Side-chain changes in a minibinder against a VOC family protein

The target, a VOC family protein from Bacillales: MYELDHIVHFVDKPEQTMKEMQAHGFHVVQGGQHEMWGTYNTLSYFDLTYVEWIGINNEAQFEIAAGKPYTLHETYAKKDRKNGFTRMAIRTTTIEQDAEMFRQADLEVHGPERFTRTRPDGTVVSWQLLHIGHPEQHFDFPFFIEWDMSNEERRAQYNALNIIAAHPQGDIKLTEVIYLVNRLDYIKALQQLGNLQAEEHFDERLNAMKYTLYLPNAKIVCYSAQGEGEIWDAILADGLGIHSVVFEGAGQQQTIICENATYVMK

The starting design, an 83-residue minibinder: MSIKDRIYDLFDEIFEVFADLAREDISSRAMREEKESLKRELLAIPLKFLKATNERELREVERELKSLRRKVRRLLREVRRAR

Co-folded model of the target and the binder:
Amino acid sequence: MYELDHIVHFVDKPEQTMKEMQAHGFHVVQGGQHEMWGTYNTLSYFDLTYVEWIGINNEAQFEIAAGKPYTLHETYAKKDRKNGFTRMAIRTTTIEQDAEMFRQADLEVHGPERFTRTRPDGTVVSWQLLHIGHPEQHFDFPFFIEWDMSNEERRAQYNALNIIAAHPQGDIKLTEVIYLVNRLDYIKALQQLGNLQAEEHFDERLNAMKYTLYLPNAKIVCYSAQGEGEIWDAILADGLGIHSVVFEGAGQQQTIICENATYVMK
Amino acid sequence: MSIKDRIYDLFDEIFEVFADLAREDISSRAMREEKESLKRELLAIPLKFLKATNERELREVERELKSLRRKVRRLLREVRRAR
Repeated sequence: MYELDHIVHFVDKPEQTMKEMQAHGFHVVQGGQHEMWGTYNTLSYFDLTYVEWIGINNEAQFEIAAGKPYTLHETYAKKDRKNGFTRMAIRTTTIEQDAEMFRQADLEVHGPERFTRTRPDGTVVSWQLLHIGHPEQHFDFPFFIEWDMSNEERRAQYNALNIIAAHPQGDIKLTEVIYLVNRLDYIKALQQLGNLQAEEHFDERLNAMKYTLYLPNAKIVCYSAQGEGEIWDAILADGLGIHSVVFEGAGQQQTIICENATYVMK
Repeated sequence: MSIKDRIYDLFDEIFEVFADLAREDISSRAMREEKESLKRELLAIPLKFLKATNERELREVERELKSLRRKVRRLLREVRRAR
């Protein structure tokens, strides 16, 4: 079962972004150091789905991490370290089977690879990551994560640690991730391999094909511009890739632009 | 790699250069006019790609995109030199 796990937002200084997002009514916590990647983060949880604000704190180590294909680190480096959304993560419970399936489907597959982190209280958090891509075509595929703890155990622990807590803005949920793309075949391949529900139609107002991929807890919406219009203008201004995220349950409707990323509060 | 795949790669590259140009504060009227002219040139190509039914027509689309990529990359370099 595939679920939205998190979205990655590269920023200059996660602790400064934390203060900015707190001022917008998000509950934000200190995350951790990932010494193997030369990065650190701050986090905001919406049940078990989260936003990661990530920054570089070791240039040499980051450059090593950025050499690994199809990672969020490589994506950030290839975009000349332009801040913004880089990748999203899909939560899975079948990561070894997923890797085999993707290998059979003419995709490059890296992993699964295991990682651990020790929290300040001494608890060990462990997970596996799987990265996929296509060597000749660029599409910012979701990467895949499998946690060692169950969702129920993680939810209980994160509530007890105040990692999951009330947001001052309201009971907000991250419900959509919006991509701007020039082709739909890669997201359709993911839909078929994952046996996921999807919709496709031409959106006349936006002058774009709209492809919606449904996960149990969120949707991925891809827009492919068919000519002049809002989507075409957005691509020319911001490029292809993950453009914005949508939250439901906000106390006040607004659009937040933070470090080249768009948060739509509904 | 098919000719259609190469065409998609060229679109990706060109869109990225336009996004880079969008972040630049271009003071020169001539450069701003060139940017808008190149945007109009780009706008015409997706329809040609959609209508292409044979390898010769696809090669024409590829050739147009390569020429546009050269022009927009040159403009970006000129804009950055003039900072």

The site centred on a helical stretch of the target that presented Trp232, Ile235, Leu236 and Ala237, with Leu240 in the loop just beyond. Around this hydrophobic patch lay more polar loop residues, including Lys82, Glu136, Gln137, Asn182, Arg183 and Glu228. The binder's first helix ran across the site, with its Phe15 on the hydrophobic patch, while its second helix approached the target's Trp232.

All structures and binding changes described here are a computational model's predictions, not experimental observations. Each variant was compared with the reference, meaning the best design up to that point, which at first was the starting design.

1. With methionine 1 changed to glutamate, the binder was predicted to bind the target worse. Met1, in the loop at the binder's very start, had rested against the target's Glu136, and the glutamate only grazed that residue. A flexible, uncharged side chain probably made a better neighbour for Glu136 than a second negative charge did. Methionine stayed.

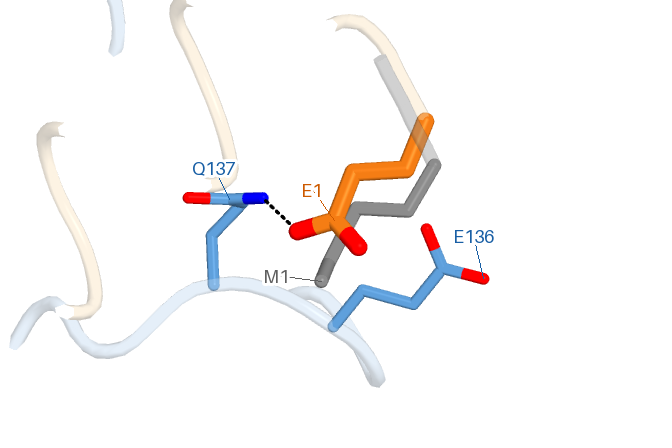
Methionine 1 to glutamate beside the target's Glu136 and Gln137, with the old side chain in gray, the new one in orange and the target's residues in blue. These views use one predicted model apiece and draw its polar contacts as dashes; a bond that most other predictions lack is treated as absent in the text.

2. Modelled binding after mutating phenylalanine 18 to leucine was weaker than that of the reference. Both side chains reached from the first helix to the target's Leu236, so the contact itself survived. Leucine is hydrophobic too, but it is smaller and branched, and it may have filled the space less well than the flat ring. The mutation was dropped.

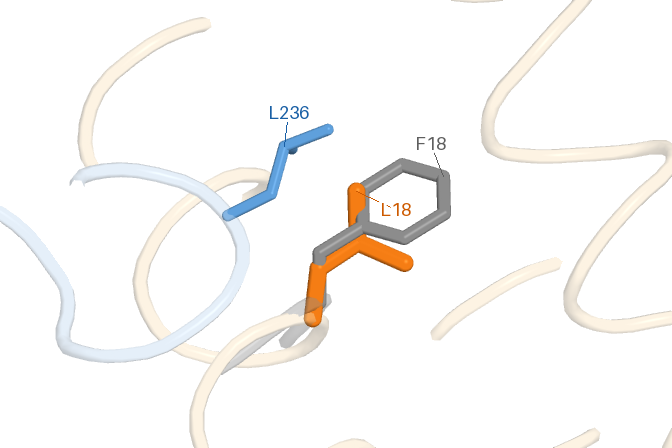
Phenylalanine 18 to leucine, shown with the target's Leu236.

3. Changing glutamate 16 to lysine seemed to do nothing to predicted binding. Glu16, on the first helix, had no lasting contact with the target, whereas the lysine formed a salt bridge with the target's Asp80. However, the binder's Asp20 now also lay near Asp80, bringing like charges together. The attraction and repulsion may have cancelled, and the reference was unchanged.

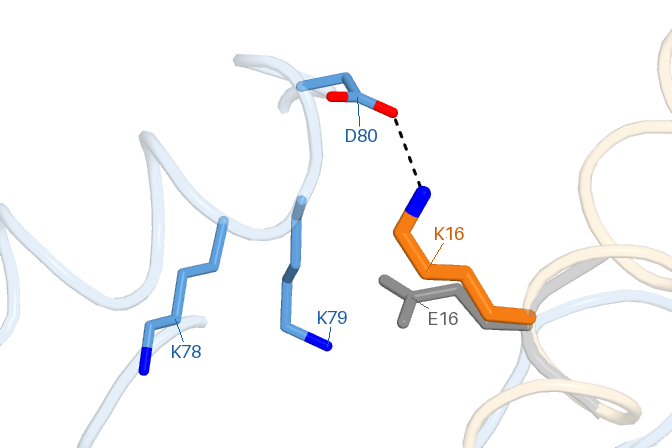
Glutamate 16 to lysine, with the target's Lys78, Lys79 and Asp80.

4. As a result of mutating aspartate 5 to tryptophan, predicted affinity was lost. Near the start of the first helix, Asp5 had lain against the target's Gln137 and formed a salt bridge with its Arg183. Tryptophan touched both residues but had no charge to offer. A bulky ring may have been a poor match for this polar edge of the site, and it was not kept.

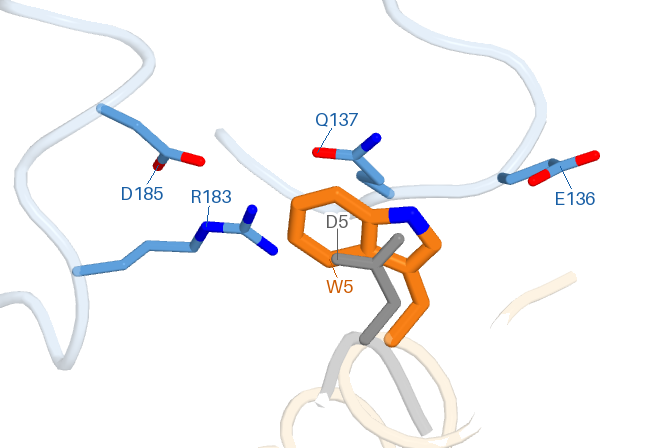
Aspartate 5 to tryptophan among the target's Glu136, Gln137, Arg183 and Asp185.

5. The leucine 43 to arginine variant looked like neither a better nor a worse binder in the model. From the second helix, Leu43 had contacted the target's Glu228 and Trp232. Arginine stayed against Glu228 and made a salt bridge with it, but let go of Trp232. Elsewhere, the binder's Glu16 gained a hydrogen bond to the backbone of the target's Leu240. This appeared to be an even trade of hydrophobic contact for polar ones, so leucine remained.

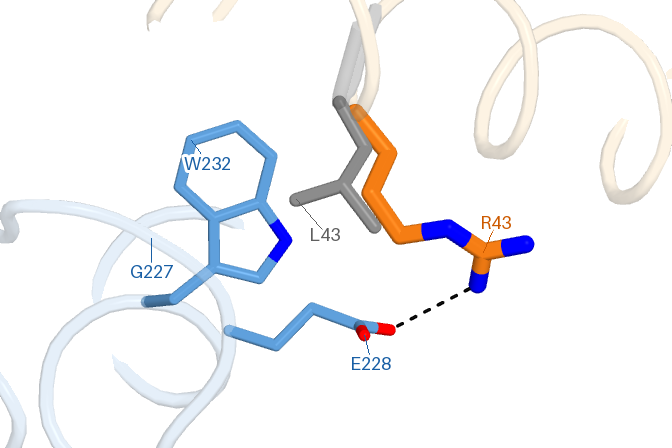
Leucine 43 to arginine, with the target's Gly227, Glu228 and Trp232.

6. Given serine in place of aspartate 5, the binder was expected to bind worse. The short, neutral side chain lost both the contact with the target's Gln137 and the salt bridge with Arg183, and merely brushed Glu136. Those losses may have mattered in this reference, although they did not by themselves establish the cause. Aspartate was retained.

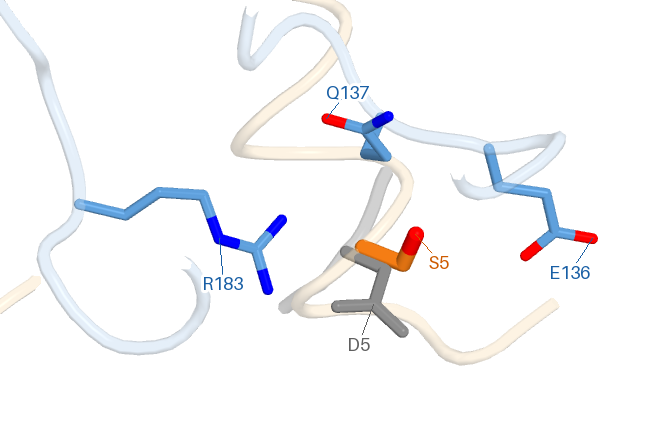
Aspartate 5 to serine, with the target's Glu136, Gln137 and Arg183.

7. After mutating phenylalanine 18 to tyrosine, predicted binding was far worse than that of the reference. Phe18 had sat against the target's Leu236, but the variant could not be placed on the target reliably, leaving no new contacts to interpret. Tyrosine adds only a hydroxyl, which could be costly in a snug, nonpolar space with no hydrogen-bonding partner. The variant was set aside.

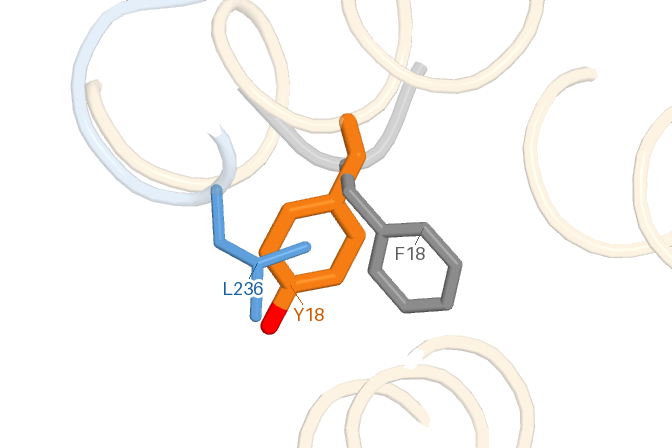
Phenylalanine 18 to tyrosine, drawn with the target's Leu236.

8. The change from phenylalanine 18 to tryptophan seemed to hurt predicted binding badly. The larger ring still met the target's Leu236, but the binder's Ala22, one helical turn along, lost its contact with the target's Ala237. Extra bulk may have kept that end of the helix from settling. Together with leucine and tyrosine, this suggested a space closely matched to phenylalanine, which stayed.

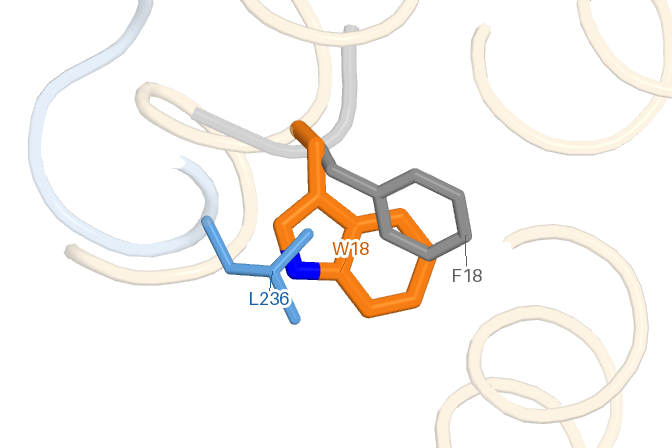
Phenylalanine 18 to tryptophan next to the target's Leu236.

9. Mutating aspartate 9 to asparagine brought a gain in predicted affinity. On the first helix, Asp9 had only skimmed the target's Glu136 and Gln137. Asparagine formed a hydrogen bond to the backbone of Glu136 and settled against His138. The two side chains are nearly the same size, but the amide can donate a hydrogen bond and carries no negative charge, which probably suited a loop containing a glutamate. This variant became the reference.

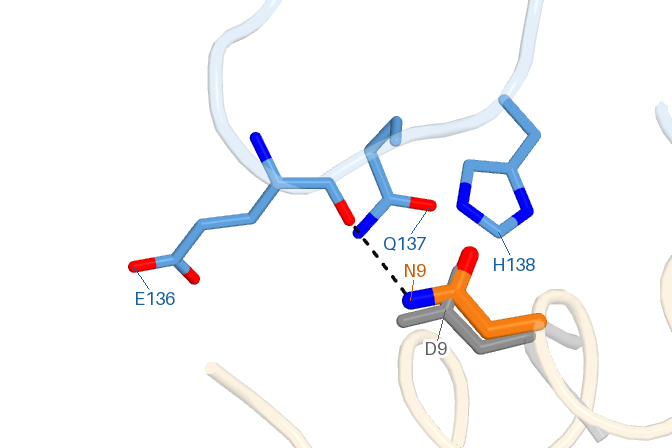
Aspartate 9 to asparagine beside the target's Glu136, Gln137 and His138.

10. The alanine 22 to leucine variant looked like a much worse binder in the prediction. Ala22, late in the first helix, had lain against the target's Ala237, and with leucine the model found no trustworthy arrangement of the complex. Two alanines in contact imply a close approach, so there was probably no room for a larger side chain. Alanine was kept.

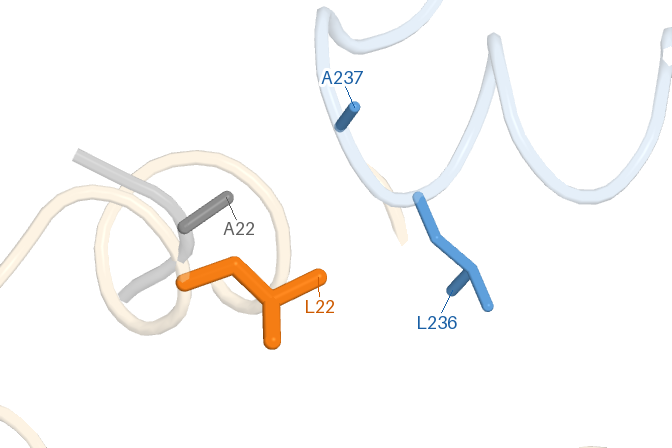
Alanine 22 to leucine, with the target's Leu236 and Ala237.

11. With aspartate 12 changed to arginine, the binder was predicted to bind far worse. From the middle of the first helix, Asp12 had contacted the target's His138 and Leu240 and hydrogen-bonded to Asn182. Arginine instead formed a salt bridge with the target's Glu228, and the binder shifted position. The binder's Met1 lost Glu136, and its Asn9 lost both the backbone hydrogen bond and the His138 contact. The long, positive side chain apparently did not fit where aspartate had, and the mutation was discarded.

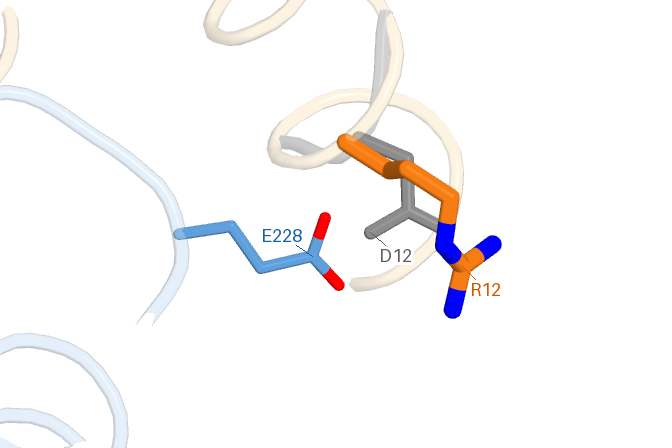
Aspartate 12 to arginine with the target's Glu228, the old binder laid onto the new pose.

12. Computed binding after mutating aspartate 12 to proline was far below that of the reference. Proline still touched the target's His138 and Leu240, but the hydrogen bond to Asn182 was gone, as was the contact between the binder's Ala22 and the target's Ala237. Proline lacks the backbone NH that a helix relies on, so it may have distorted the binder's main contact surface. Aspartate stayed again.

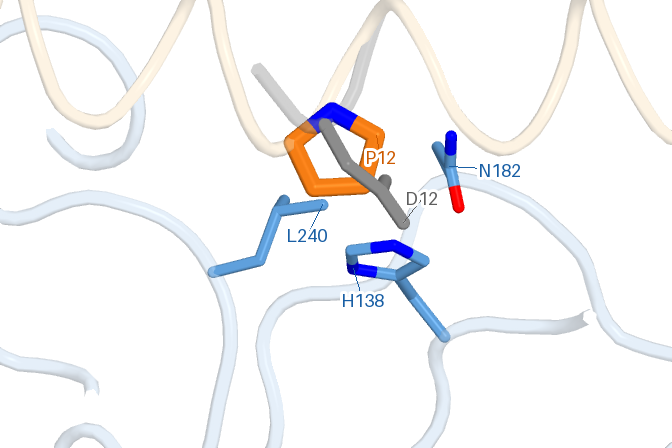
Aspartate 12 to proline among the target's His138, Asn182 and Leu240.

13. Changing phenylalanine 11 to aspartate seemed to do severe harm to predicted binding. Phe11, on the first helix, had made only glancing contact with the target's Asn182, yet the variant had no dependable placement on the target. So small a contact did not explain so large an effect. The ring may have belonged to the binder's own hydrophobic core, where a charge would be disruptive. The reference stood.

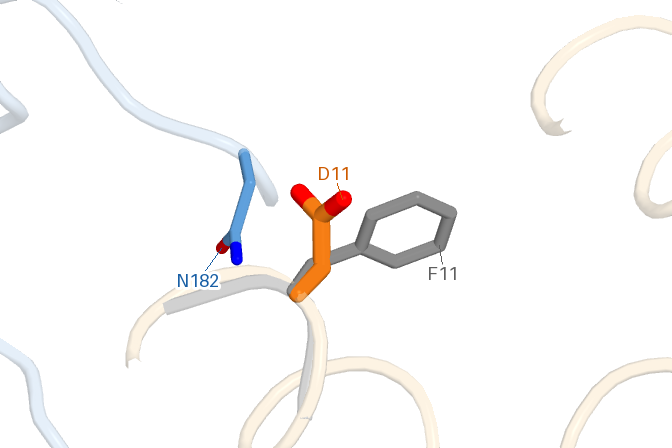
Phenylalanine 11 to aspartate with the target's Asn182, the variant laid onto the earlier design's pose.

14. When phenylalanine 18 to tyrosine was tried on the reference carrying Asn9, a great deal of predicted affinity was lost. This time the tyrosine could be seen against the target's Leu236, which the binder's Leu42 now also touched. However, the binder's Ala19 lost its backbone-to-backbone hydrogen bond with Leu236, and its Ala22 parted from the target's Ala237. As with tryptophan, a larger side chain seemed to unseat this part of the helix. Phenylalanine remained.

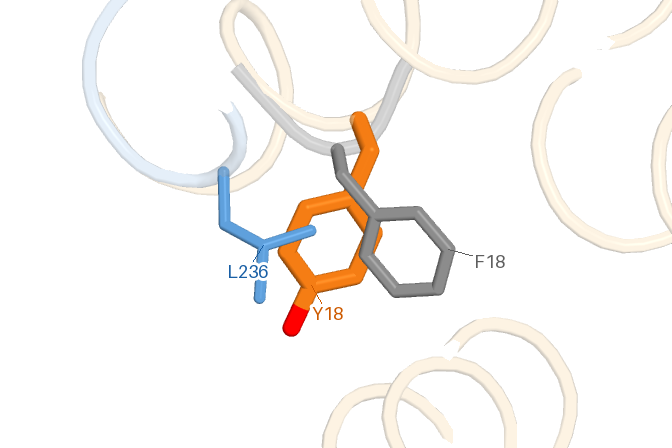
Phenylalanine 18 to tyrosine in the Asn9 design, with the target's Leu236.

15. The proline 46 to tryptophan variant looked like a better binder in the model. Pro46, in the second helix, had touched only the target's Trp232. Tryptophan kept that contact, reached Asn182 and formed a hydrogen bond to the backbone of the target's Ala225. The binder's Leu50 also came to rest against the target's Gln226. The indole probably filled unused space while its NH supplied a polar anchor, and removing a proline may have helped the helix too. This variant became the reference.

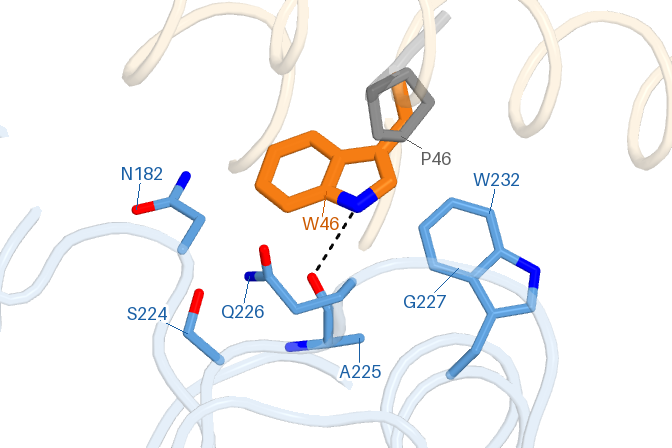
Proline 46 to tryptophan, with the target's Asn182, Ser224, Ala225, Gln226, Gly227 and Trp232.

16. Given glycine in place of aspartate 5, the binder was expected to bind no differently. The salt bridge with the target's Arg183 disappeared, and only a faint contact with Gln137 was left. Tryptophan and serine had also removed that salt bridge and fared worse, so it could not be called essential. The reference had since acquired Asn9 and Trp46, which may have made position 5 matter less, but the contacts did not settle the question. Aspartate was left in place.

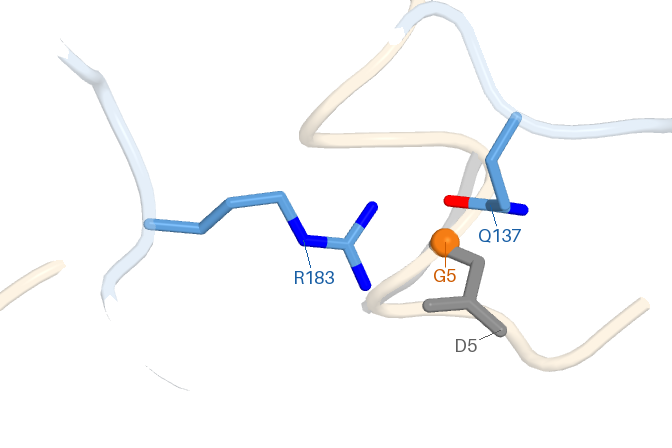
Aspartate 5 to glycine, with the target's Gln137 and Arg183.

17. Predicted binding after mutating alanine 19 to asparagine was on par with that of the reference. On the first helix, Ala19 had touched the target's Asp238 and shared a backbone hydrogen bond with Leu236. Asparagine hydrogen-bonded to the backbones of the target's Ile235 and Leu236. Meanwhile, the binder's Tyr8 lost its backbone hydrogen bond with Asn182, its Glu16 lost a salt bridge with Lys82, and its Ala22 lost contact with Ala237. Gains and losses apparently balanced, and alanine stayed.

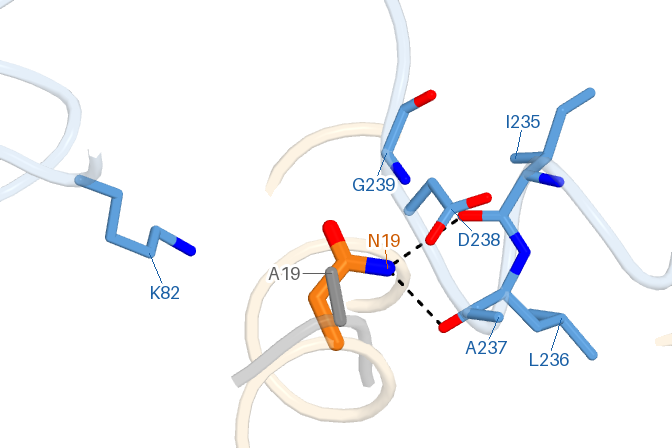
Alanine 19 to asparagine, with the target's Lys82, Ile235, Leu236, Ala237, Asp238 and Gly239.

The best design overall was variant 15, which carried two mutations, aspartate 9 to asparagine and proline 46 to tryptophan. It was predicted to bind far better than the starting design, and its interface was modelled with confidence.

The final sequence: MSIKDRIYNLFDEIFEVFADLAREDISSRAMREEKESLKRELLAIWLKFLKATNERELREVERELKSLRRKVRRLLREVRRAR

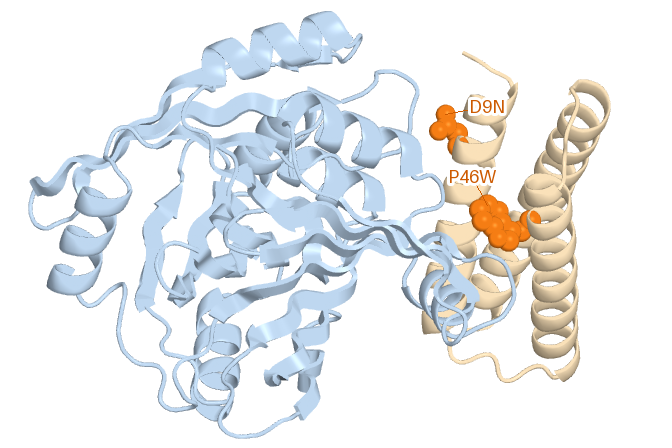
The whole final complex, with the target in pale blue, the binder in pale orange and the side chains that differ from the start as orange spheres.

For this target, the predictions favored a hydrophobic centre with closely fitted side chains. The binder's Phe15, never varied, covered the target's Trp232, Ile235, Leu236 and Leu240. Position 18 needed phenylalanine against Leu236, and position 22 did far better with a small alanine facing Ala237. On the second helix, Leu42, Leu43 and Trp46 gathered around the target's Trp232, with position 46 offering room for a large aromatic hydrogen-bond donor.

Around that centre, the predictions favored a neutral amide at binder position 9 to meet the backbone of the target's Glu136 loop, and aspartate at 12 beside His138 and Leu240, although its hydrogen bond to Asn182 was absent from the final model. Methionine at 1 and aspartate at 5 were reasonable choices to keep, while the substitutions at 16, 19 and 43 exchanged contacts without a net gain. The changes to avoid most were extra bulk at 18 or 22, arginine or proline at 12, and aspartate in place of Phe11. Glutamate at 1, leucine at 18, and tryptophan or serine at 5 carried smaller but clear predicted costs.